# Tuning an antibody Fv against a helix-turn-helix regulator

The target is a helix-turn-helix transcriptional regulator from Chloroflexota: MSVQIIKEGGVPAYAVMPYDEYLHLLGKIEDAEDIQEANEIRARIERGEEEMIPASLMRALVNGERPLRLWREYRGLTLQTLADRVGISKSYLSQIETGDRDGSIDVMKRLAAALDVSLDDII

The starting Fv, numbered sequentially along each chain: VH: DVQLQESGPSLVKPSQTLSLTCSVTGDSIAEYDWSWIRKFPGNRLEYMGYVRSDGSTVYNPSLKSRISITRDTSKNQYYLDLNSVTTEDTATYYCANSSGRYWGQGTLVTVSA VL: DIVLTQSPATLSVTPGNSVSLSCRASQSVGKVLHWYQQKSHESPRLLIKYASRRASGIPSRFRGRGRGTRFRLSINSVETEDFGMYFCQQLLDFPYTFGGGTKLEIK

Predicted structure:
């Protein structure tokens, strides 16, 4: 990393670098943030801030499987029951689960509440 | 595929009511949530409000009692009424589905004496 | 209201180079932040949902990242079709406010 320092009154005030090196640094920060996010999830489980869940569900969620469907099935709810609780059609809920349609944020918030999870868990 | 189209006057006088229509094809407005969003000169966007599938509405407090969003499910249209407009309401008005995936083309409404 | 501050206001770039756009929230919005592109005389186009998920049909050169108060949109190898305005929007607390935008323009 090549950095030029600009001083004010004899004190370092600014650092200047090539823009491509700045973007590379941001990429390193992003990688570190990914690791921190995974560690924070583990820490929340250890502190009891997250619900204890089966390893199979955790693996499915990490693998990018459909989180809304996984949580609904884990709660033992049918499409119809969950749709009734949040005041949407079964068809709309099915479309949200499959990804055929984006739910409005208001609907997604009601779904999270009905499943007793955070919004982040199903988005 | 879903399409939205705004229609209404392009010029409105101060103190009058700005009334716009959003015509929706490819979806039934009765099952989903639908929004009005406006863009002021200078590229500032404001989320005005939305109507839910059950017909209830949520409005930006900055618009207080001036805003009304209604719908006619038989025509597959929803509407914006903005009362007591001033020149500060000059903006491009968009209808959009509430997830932000589908937007109308936008209609410029100028409020001028 | 949650204030979103985008920086820089304008970013000039030669096609083929990469850029990163910043959006900072006045309070935590978790991951509930969307990114939009708006070209001249067009409607906003949803690029990124929930901080990091590309909307359907969005090229892989667009990447979103962030959580809490700090978010970035990256565009690897900018193409001429990418020039225009970029807005972030938070959807955690109504009203669902937008950032002031970043203009991406040809250098």
């Amino acid at each position: 990393m090549s950095v030029q320092i600009i001083k004010e009154g004899g004190v370092p005030a600014y650092a200047v670098m090539p823009y491509d090196e700045y973007l590379h640094l941001l990429g390193k920060i992003e990688d570190a943030e990914d690791i921190q996010e995974a560690n924070e999830i583990r820490a929340r489980i250890e502190r009891g801030e997250e619900e204890m869940i089966p390893a199979s569900l955790m693996r499915a969620l990490v693998n990018g499987e459909r989180p809304l469907r996984l949580w609904r099935e884990y709660r033992g709810l049918t499409l119809q029951t969950l749709a009734d609780r949040v005041g949407i059609s079964k068809s709309y809920l099915s479309q949200i689960e499959t990804g055929d349609r984006d739910g409005s944020i208001d609907v997604m918030k009601r779904l999270a509440a009905a499943l007793d999870v955070s919004l982040d868990d199903i988005i | 595929d879903v399409q939205l189209q705004e229609s209404g006057p392009s010029l409105v006088k101060p103190s009058q009511t700005l009334s716009l229509t959003c015509s929706v094809t490819g979806d039934s407005i009765a099952e989903y949530d639908w929004s009005w969003i406006r863009k002021f000169p200078g590229n500032r966007l404001e989320y005005m409000g939305y109507v839910r599938s059950d017909g209830s509405t949520v409005y930006n407090p900055s618009l207080k009692s001036r805003i009304s969003i209604t719908r006619d499910t038989s025509k597959n249209q929803y509407y914006l009424d903005l009362n007591s407009v001033t020149t500060e309401d000059t903006a491009t008005y968009y209808c959009a589905n509430s997830s932000g995936r589908y937007w109308g083309q936008g209609t410029l409404v100028t409020v001028s004496a | 209201d949650i204030v979103l501050t985008q920086s820089p206001a304008t970013l000039s770039v030669t096609p083929g180079n990469s850029v990163s756009l910043s959006c900072r929230a006045s309070q935590s919005v978790g991951k509930v932040l969307h990114w939009y592109q708006q070209k001249s005389h067009e409607s906003p186009r949803l690029l990124i949902k929930y901080a990091s998920r590309r909307a359907s049909g969005i090229p892989s050169r667009f990447r979103g990242r962030g959580r809490g108060t700090r978010f970035r949109l990256s565009i690897n190898s900018v193409e001429t079709e990418d020039f225009g305005m970029y807005f972030c929007q938070q959807l955690l607390d109504f009203p669902y406010t937008f950032g002031g935008g970043t203009k991406l323009e040809i250098k």

Structures and binding effects here are a prediction model's best guesses, not measurements.

## The VH loops facing Ser89 and Arg101 to Ser104

VH Glu31, in CDR-H1, hydrogen-bonds to the target's Ser89. What happens when E31T puts a short, branched alcohol there? The swap is predicted to destabilize the complex severely, and the variant has no reliable bound structure. Threonine can form hydrogen bonds, but it probably lacks the reach or charge that suits this spot. The starting design remains the reference, the best design so far.

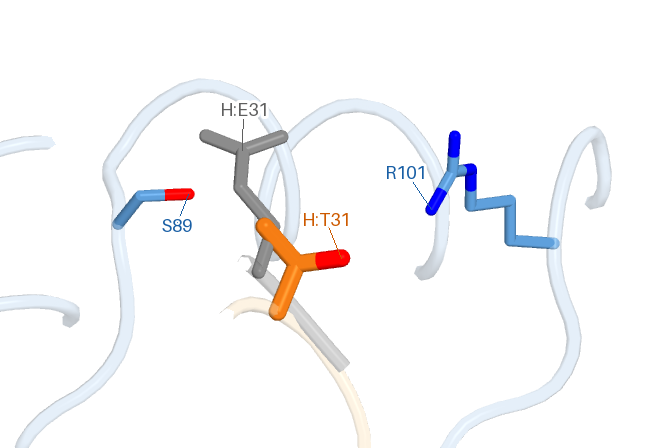
VH E31T near target Ser89 and Arg101, with the old side chain gray, the new one orange and target residues blue. Only one of the repeated predictions is pictured each time, with dashes for its possible hydrogen bonds; a bond that most other predictions lack is treated as absent in the text.

In CDR-H3, VH Ser99 rests against the target's Asp102. What does removing its hydroxyl with S99A do? This variant is predicted to stabilize the complex and becomes the reference. Alanine keeps the contact with Asp102, while VH Ser53 gains a hydrogen bond to the backbone of target Gly87. A hydroxyl that gives up water without finding a good partner is costly, which may explain why a plain methyl does better.

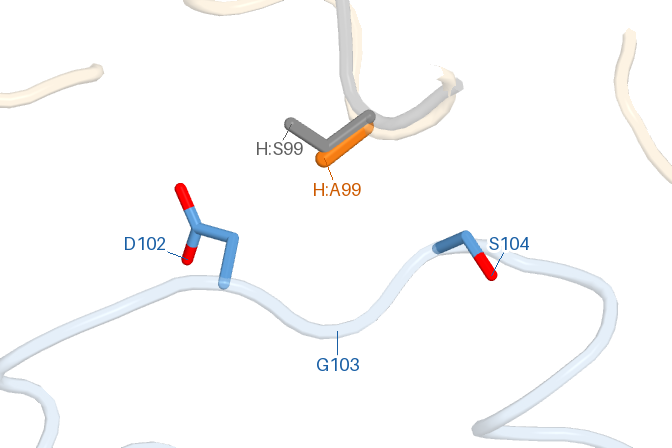
VH S99A beside target Asp102, Gly103 and Ser104.

Next door, VH Ser98 only grazes the target's Ser104. How does the loop take a rigid proline, S98P? The prediction is that it destabilizes the complex, so serine stays. Proline does pack against Ser104, but two hydrogen bonds disappear: VH Ser53 to target Gly87, and the VL Leu91 backbone to target Lys109. Its ring may reshape the loop enough to shift the whole fit.

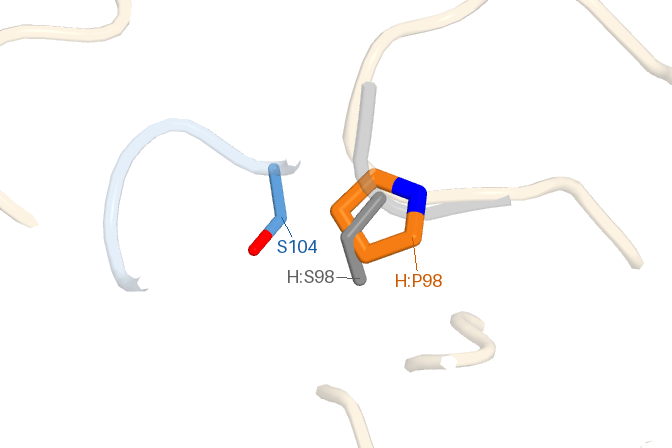
VH S98P next to target Ser104.

VH Asp27, in CDR-H1, forms a salt bridge with the target's Arg101. What follows from making it hydrophobic with D27V? Valine is predicted to destabilize the complex greatly and is dropped. No dependable pose emerges, but the likely cause is that valine offers the arginine neither a charge nor a side-chain hydrogen bond.

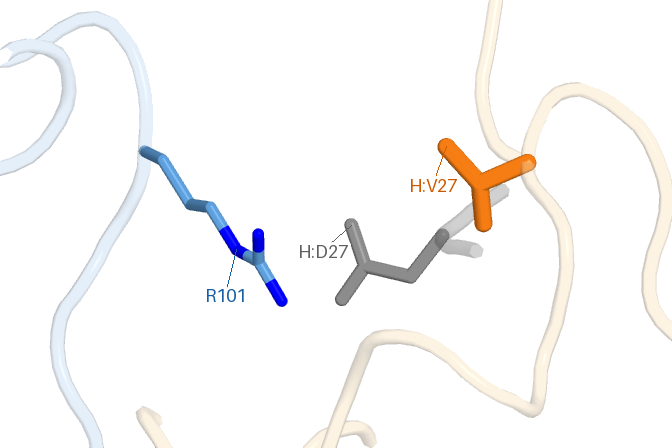
VH D27V facing target Arg101.

## The VL surface around Ile105 and Ile123

VL Leu91, in CDR-L3, packs against the target's Ile105 and hydrogen-bonds through its backbone to target Lys109. Does it matter if L91I substitutes its isomer? It is predicted to destabilize the complex sharply, leaving no trustworthy pose, so leucine stays. Isoleucine branches closer to the backbone, which suggests that shape matters here as well as hydrophobicity.

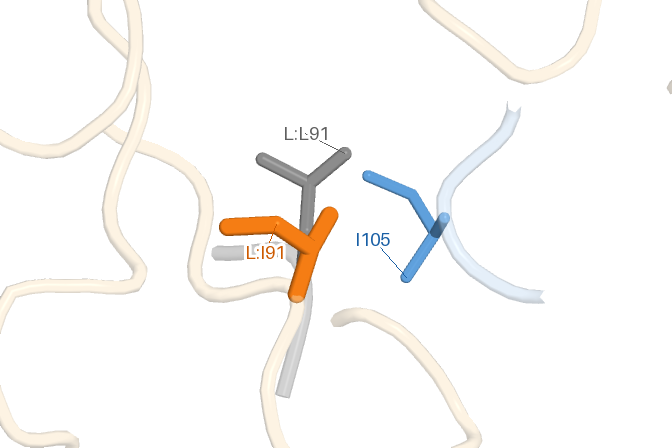
VL L91I beside target Ile105.

In the current reference, VL Arg53 of CDR-L2 makes only glancing contact with the target's Ile123. How does R53K, with the same charge on a smaller head group, compare? Lysine is predicted to stabilize the complex and joins VH S99A in the reference. It too merely brushes Ile123, so the contacts do not explain the gain.

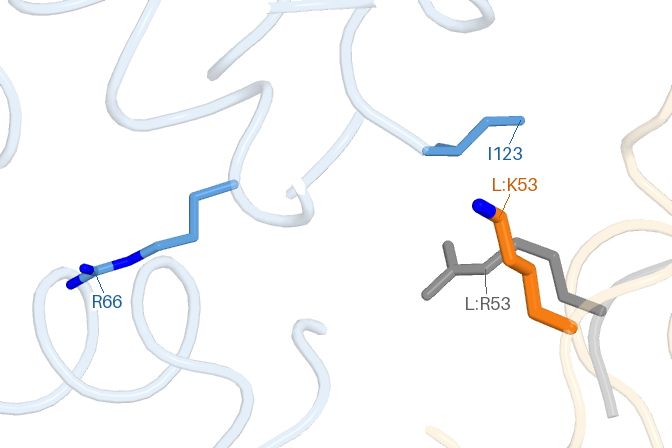
VL R53K with target Arg66 and Ile123.

In the same loop, VL Tyr50 lies against the target's Ile105 and Ile123. What if Y50F keeps the ring and removes the hydroxyl? The variant is predicted to destabilize the complex heavily and is set aside. It cannot be placed on the target with confidence. Because phenylalanine could in principle pack the same way, tyrosine's contacts leave the loss unexplained.

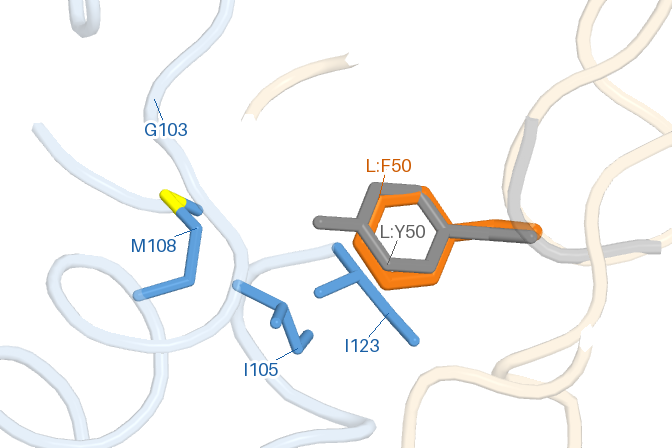
VL Y50F laid onto the earlier design's pose, among target Gly103, Ile105, Met108 and Ile123.

## The polar contacts of CDR-H1 and CDR-H2

VH Tyr32, in CDR-H1, packs against the target's Tyr92 and Arg101 and hydrogen-bonds to its Gln95. How does a small amide fare there in Y32N? Asparagine is predicted to destabilize the complex, and tyrosine is kept. The new residue hydrogen-bonds to Tyr92 but gives up the old contacts. VL Lys49 also stops packing against target Asp102, and VL Arg65 loses a hydrogen bond to the backbone of target Glu30. The ring probably fills space that asparagine cannot.

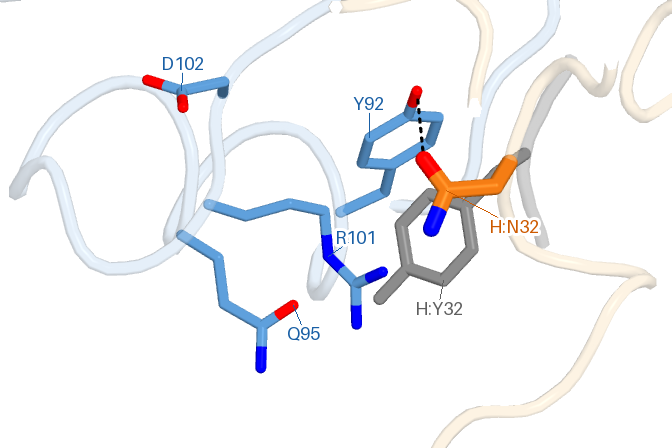
VH Y32N among target Tyr92, Gln95, Arg101 and Asp102.

VH Glu31 still hydrogen-bonds to target Ser89. What does E31Q, which keeps the length and removes the charge, bring? It is predicted to destabilize the complex, leaving the reference unchanged. Yet glutamine packs against Ser89 and hydrogen-bonds to both it and target Ser91. Extra contacts need not mean a better design, and a charged carboxylate may simply be the better partner here.

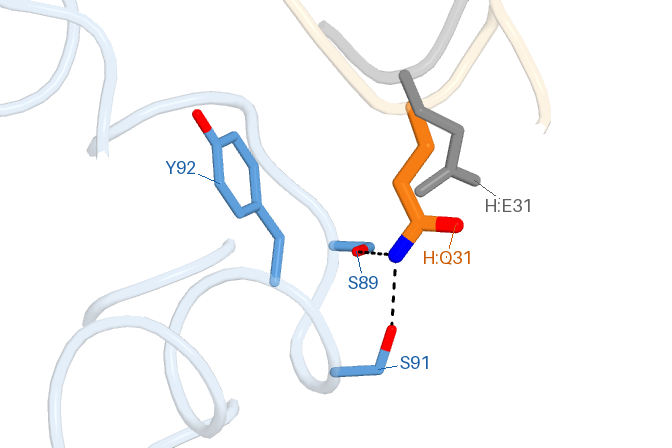
VH E31Q near target Ser89, Ser91 and Tyr92.

VH Asp33, also in CDR-H1, touches and hydrogen-bonds to the target's Ser104, close to the like charge of target Asp106. What comes of lengthening it by one carbon with D33E? The longer acid is predicted to stabilize the complex and enters the reference. Glu33 keeps the Ser104 contacts, hydrogen-bonds to target Tyr92, and packs against both Tyr92 and Val107. Elsewhere, VH Glu31 now packs against target Ser89, while VL Arg65 loses its packing and hydrogen bond with target Glu30. The added reach probably finds new partners while easing repulsion from Asp106.

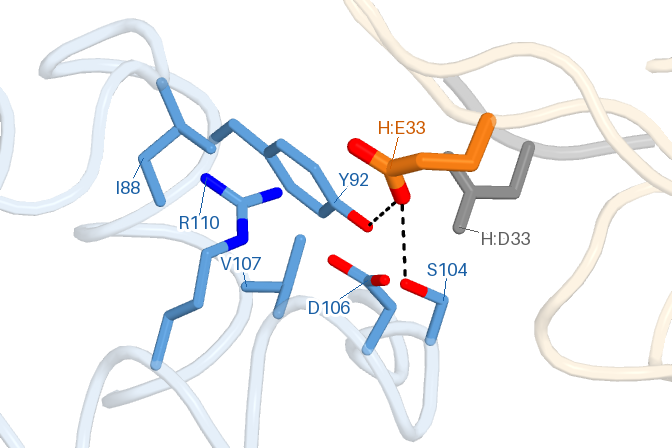
VH D33E amid target residues including Tyr92, Ser104, Asp106 and Val107.

VH Tyr50, in CDR-H2, leans on the target's Asp106 and hydrogen-bonds to it. What does Y50F do on this chain? It is predicted to leave the complex about as stable as before, so the reference keeps tyrosine. Phenylalanine retains the packing without the hydrogen bond, and VL Arg65 again packs against target Glu30. The hydroxyl seems to add little, perhaps because VH Arg52 already pairs with Asp106.

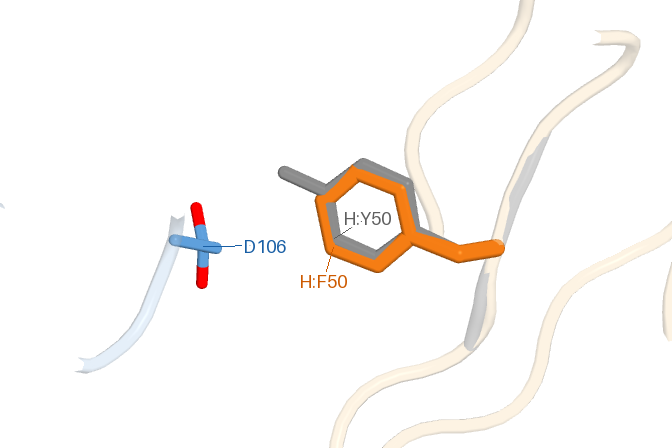
VH Y50F at target Asp106, with the old binder laid onto the new pose.

VH Glu31 now both packs against and hydrogen-bonds to target Ser89. How does the compact hydroxyl of E31S serve? This swap is predicted to destabilize the complex and is not kept. Serine loses Ser89 and only skims target Tyr92, although VL Arg65 regains its packing with target Glu30. Together with threonine and glutamine, it suggests that this position benefits from both length and negative charge.

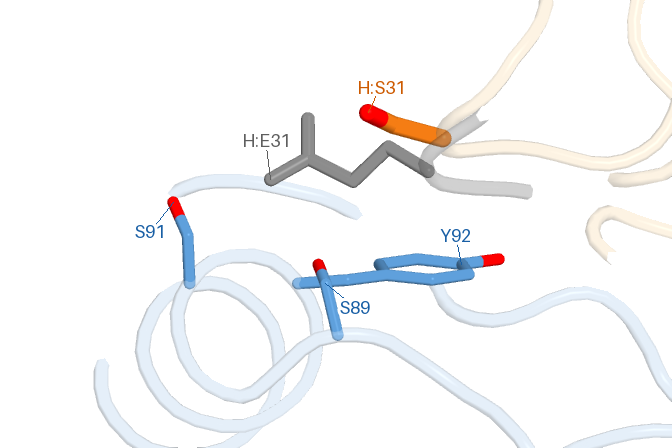
VH E31S with target Ser89, Ser91 and Tyr92.

Back at the salt bridge between VH Asp27 and target Arg101, what is the effect of the similarly sized amide in D27N? The neutral residue is predicted to destabilize the complex, so aspartate stays. Asparagine still hydrogen-bonds to Arg101, while VL Arg65 gains packing with target Glu30 and VL Arg72 a salt bridge with target Glu33. As with valine, the missing charge is the likely cost, perhaps softened here by the hydrogen bond.

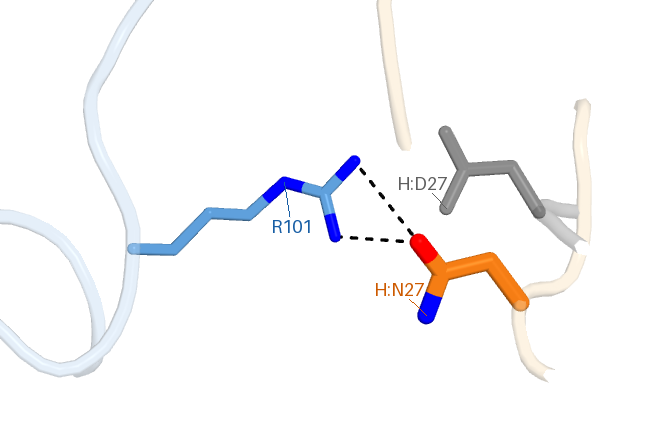
VH D27N facing target Arg101.

## CDR-H3 and CDR-L3

VH Ser98 makes scant contact with target Ser104. What happens when S98K installs a long, positive side chain? Lysine is predicted to destabilize the complex drastically and is discarded. No credible pose is available to inspect, but with proline also losing, the site may need a small residue that leaves the backbone unconstrained.

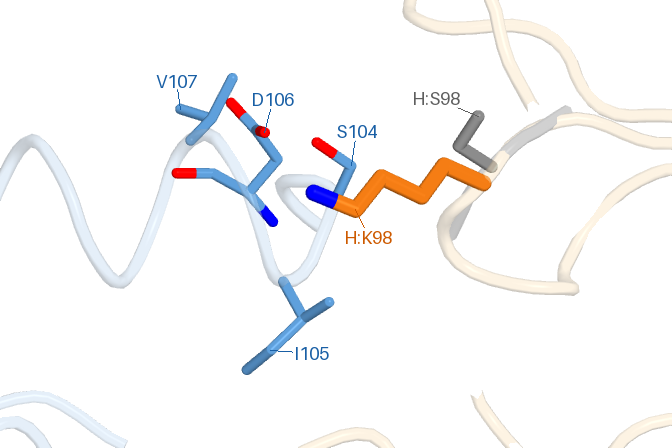
VH S98K laid onto the earlier design's pose, near target Ser104, Ile105, Asp106 and Val107.

VL Leu91 still sits against target Ile105, whose neighbor is the acidic Asp106. How does L91R suit that setting? The variant is predicted to destabilize the complex severely, with no reliable pose, and leucine remains. Arginine presumably forces bulk and charge into a hydrophobic contact that does not accept even isoleucine.

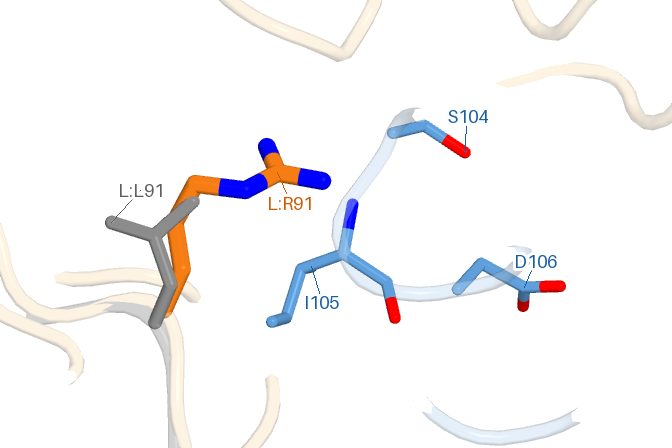
VL L91R laid onto the earlier design's pose, near target Ser104, Ile105 and Asp106.

Further along CDR-L3, VL Asp93 hardly reaches the target's Lys109. What does neutralizing it with D93S change? Serine is predicted to destabilize the complex, so the reference stands. Its contact with Lys109 is similarly faint, and the contacts offer no explanation. Lost long-range attraction to the lysine is one possibility.

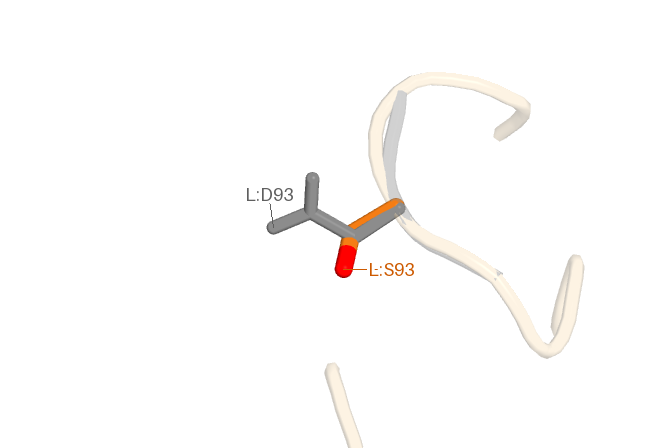
VL D93S, with the old binder laid onto the new pose and no target residue close enough to draw.

## The interface as a whole

The best design carries VH D33E/S99A and VL R53K: VH: DVQLQESGPSLVKPSQTLSLTCSVTGDSIAEYEWSWIRKFPGNRLEYMGYVRSDGSTVYNPSLKSRISITRDTSKNQYYLDLNSVTTEDTATYYCANSAGRYWGQGTLVTVSA VL: DIVLTQSPATLSVTPGNSVSLSCRASQSVGKVLHWYQQKSHESPRLLIKYASKRASGIPSRFRGRGRGTRFRLSINSVETEDFGMYFCQQLLDFPYTFGGGTKLEIK

Together these swaps are predicted to stabilize the complex greatly relative to the start, though confidence in the modelled interface is only moderate.

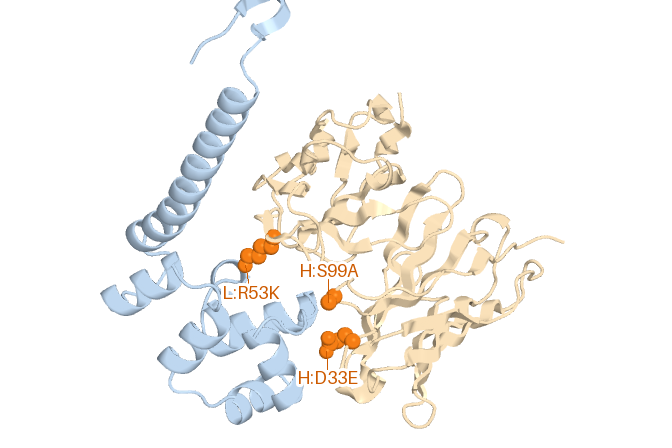
The whole final complex, with the target pale blue, the binder pale orange and the changed side chains as orange spheres.

The predictions favor an acidic CDR-H1 with side chains of suitable reach: VH Asp27 for the target's Arg101, VH Glu31 for its Ser89, and VH Glu33 for its Tyr92, Ser104 and Val107. Among them, VH Tyr32 supplies a broad aromatic contact. Target Asp106 meets VH Arg52 and a ring at VH position 50, where tyrosine and phenylalanine do about equally well. CDR-H3 does best with small residues, VH Ser98 and Ala99.

On the VL side, the favored design covers the target's Ile105 with Val32, Tyr50, Leu91 and Tyr96. VL Lys49 pairs with target Asp102, and in the final model VL Lys53 hydrogen-bonds to the backbone of target Ile123.

The predictions argue against removing the charge from VH Asp27, VH Glu31 or VL Asp93, shrinking VH Tyr32, or putting proline or lysine at VH position 98. They also favor leaving VL Tyr50 and Leu91 intact, since even conservative swaps there carry a large predicted cost.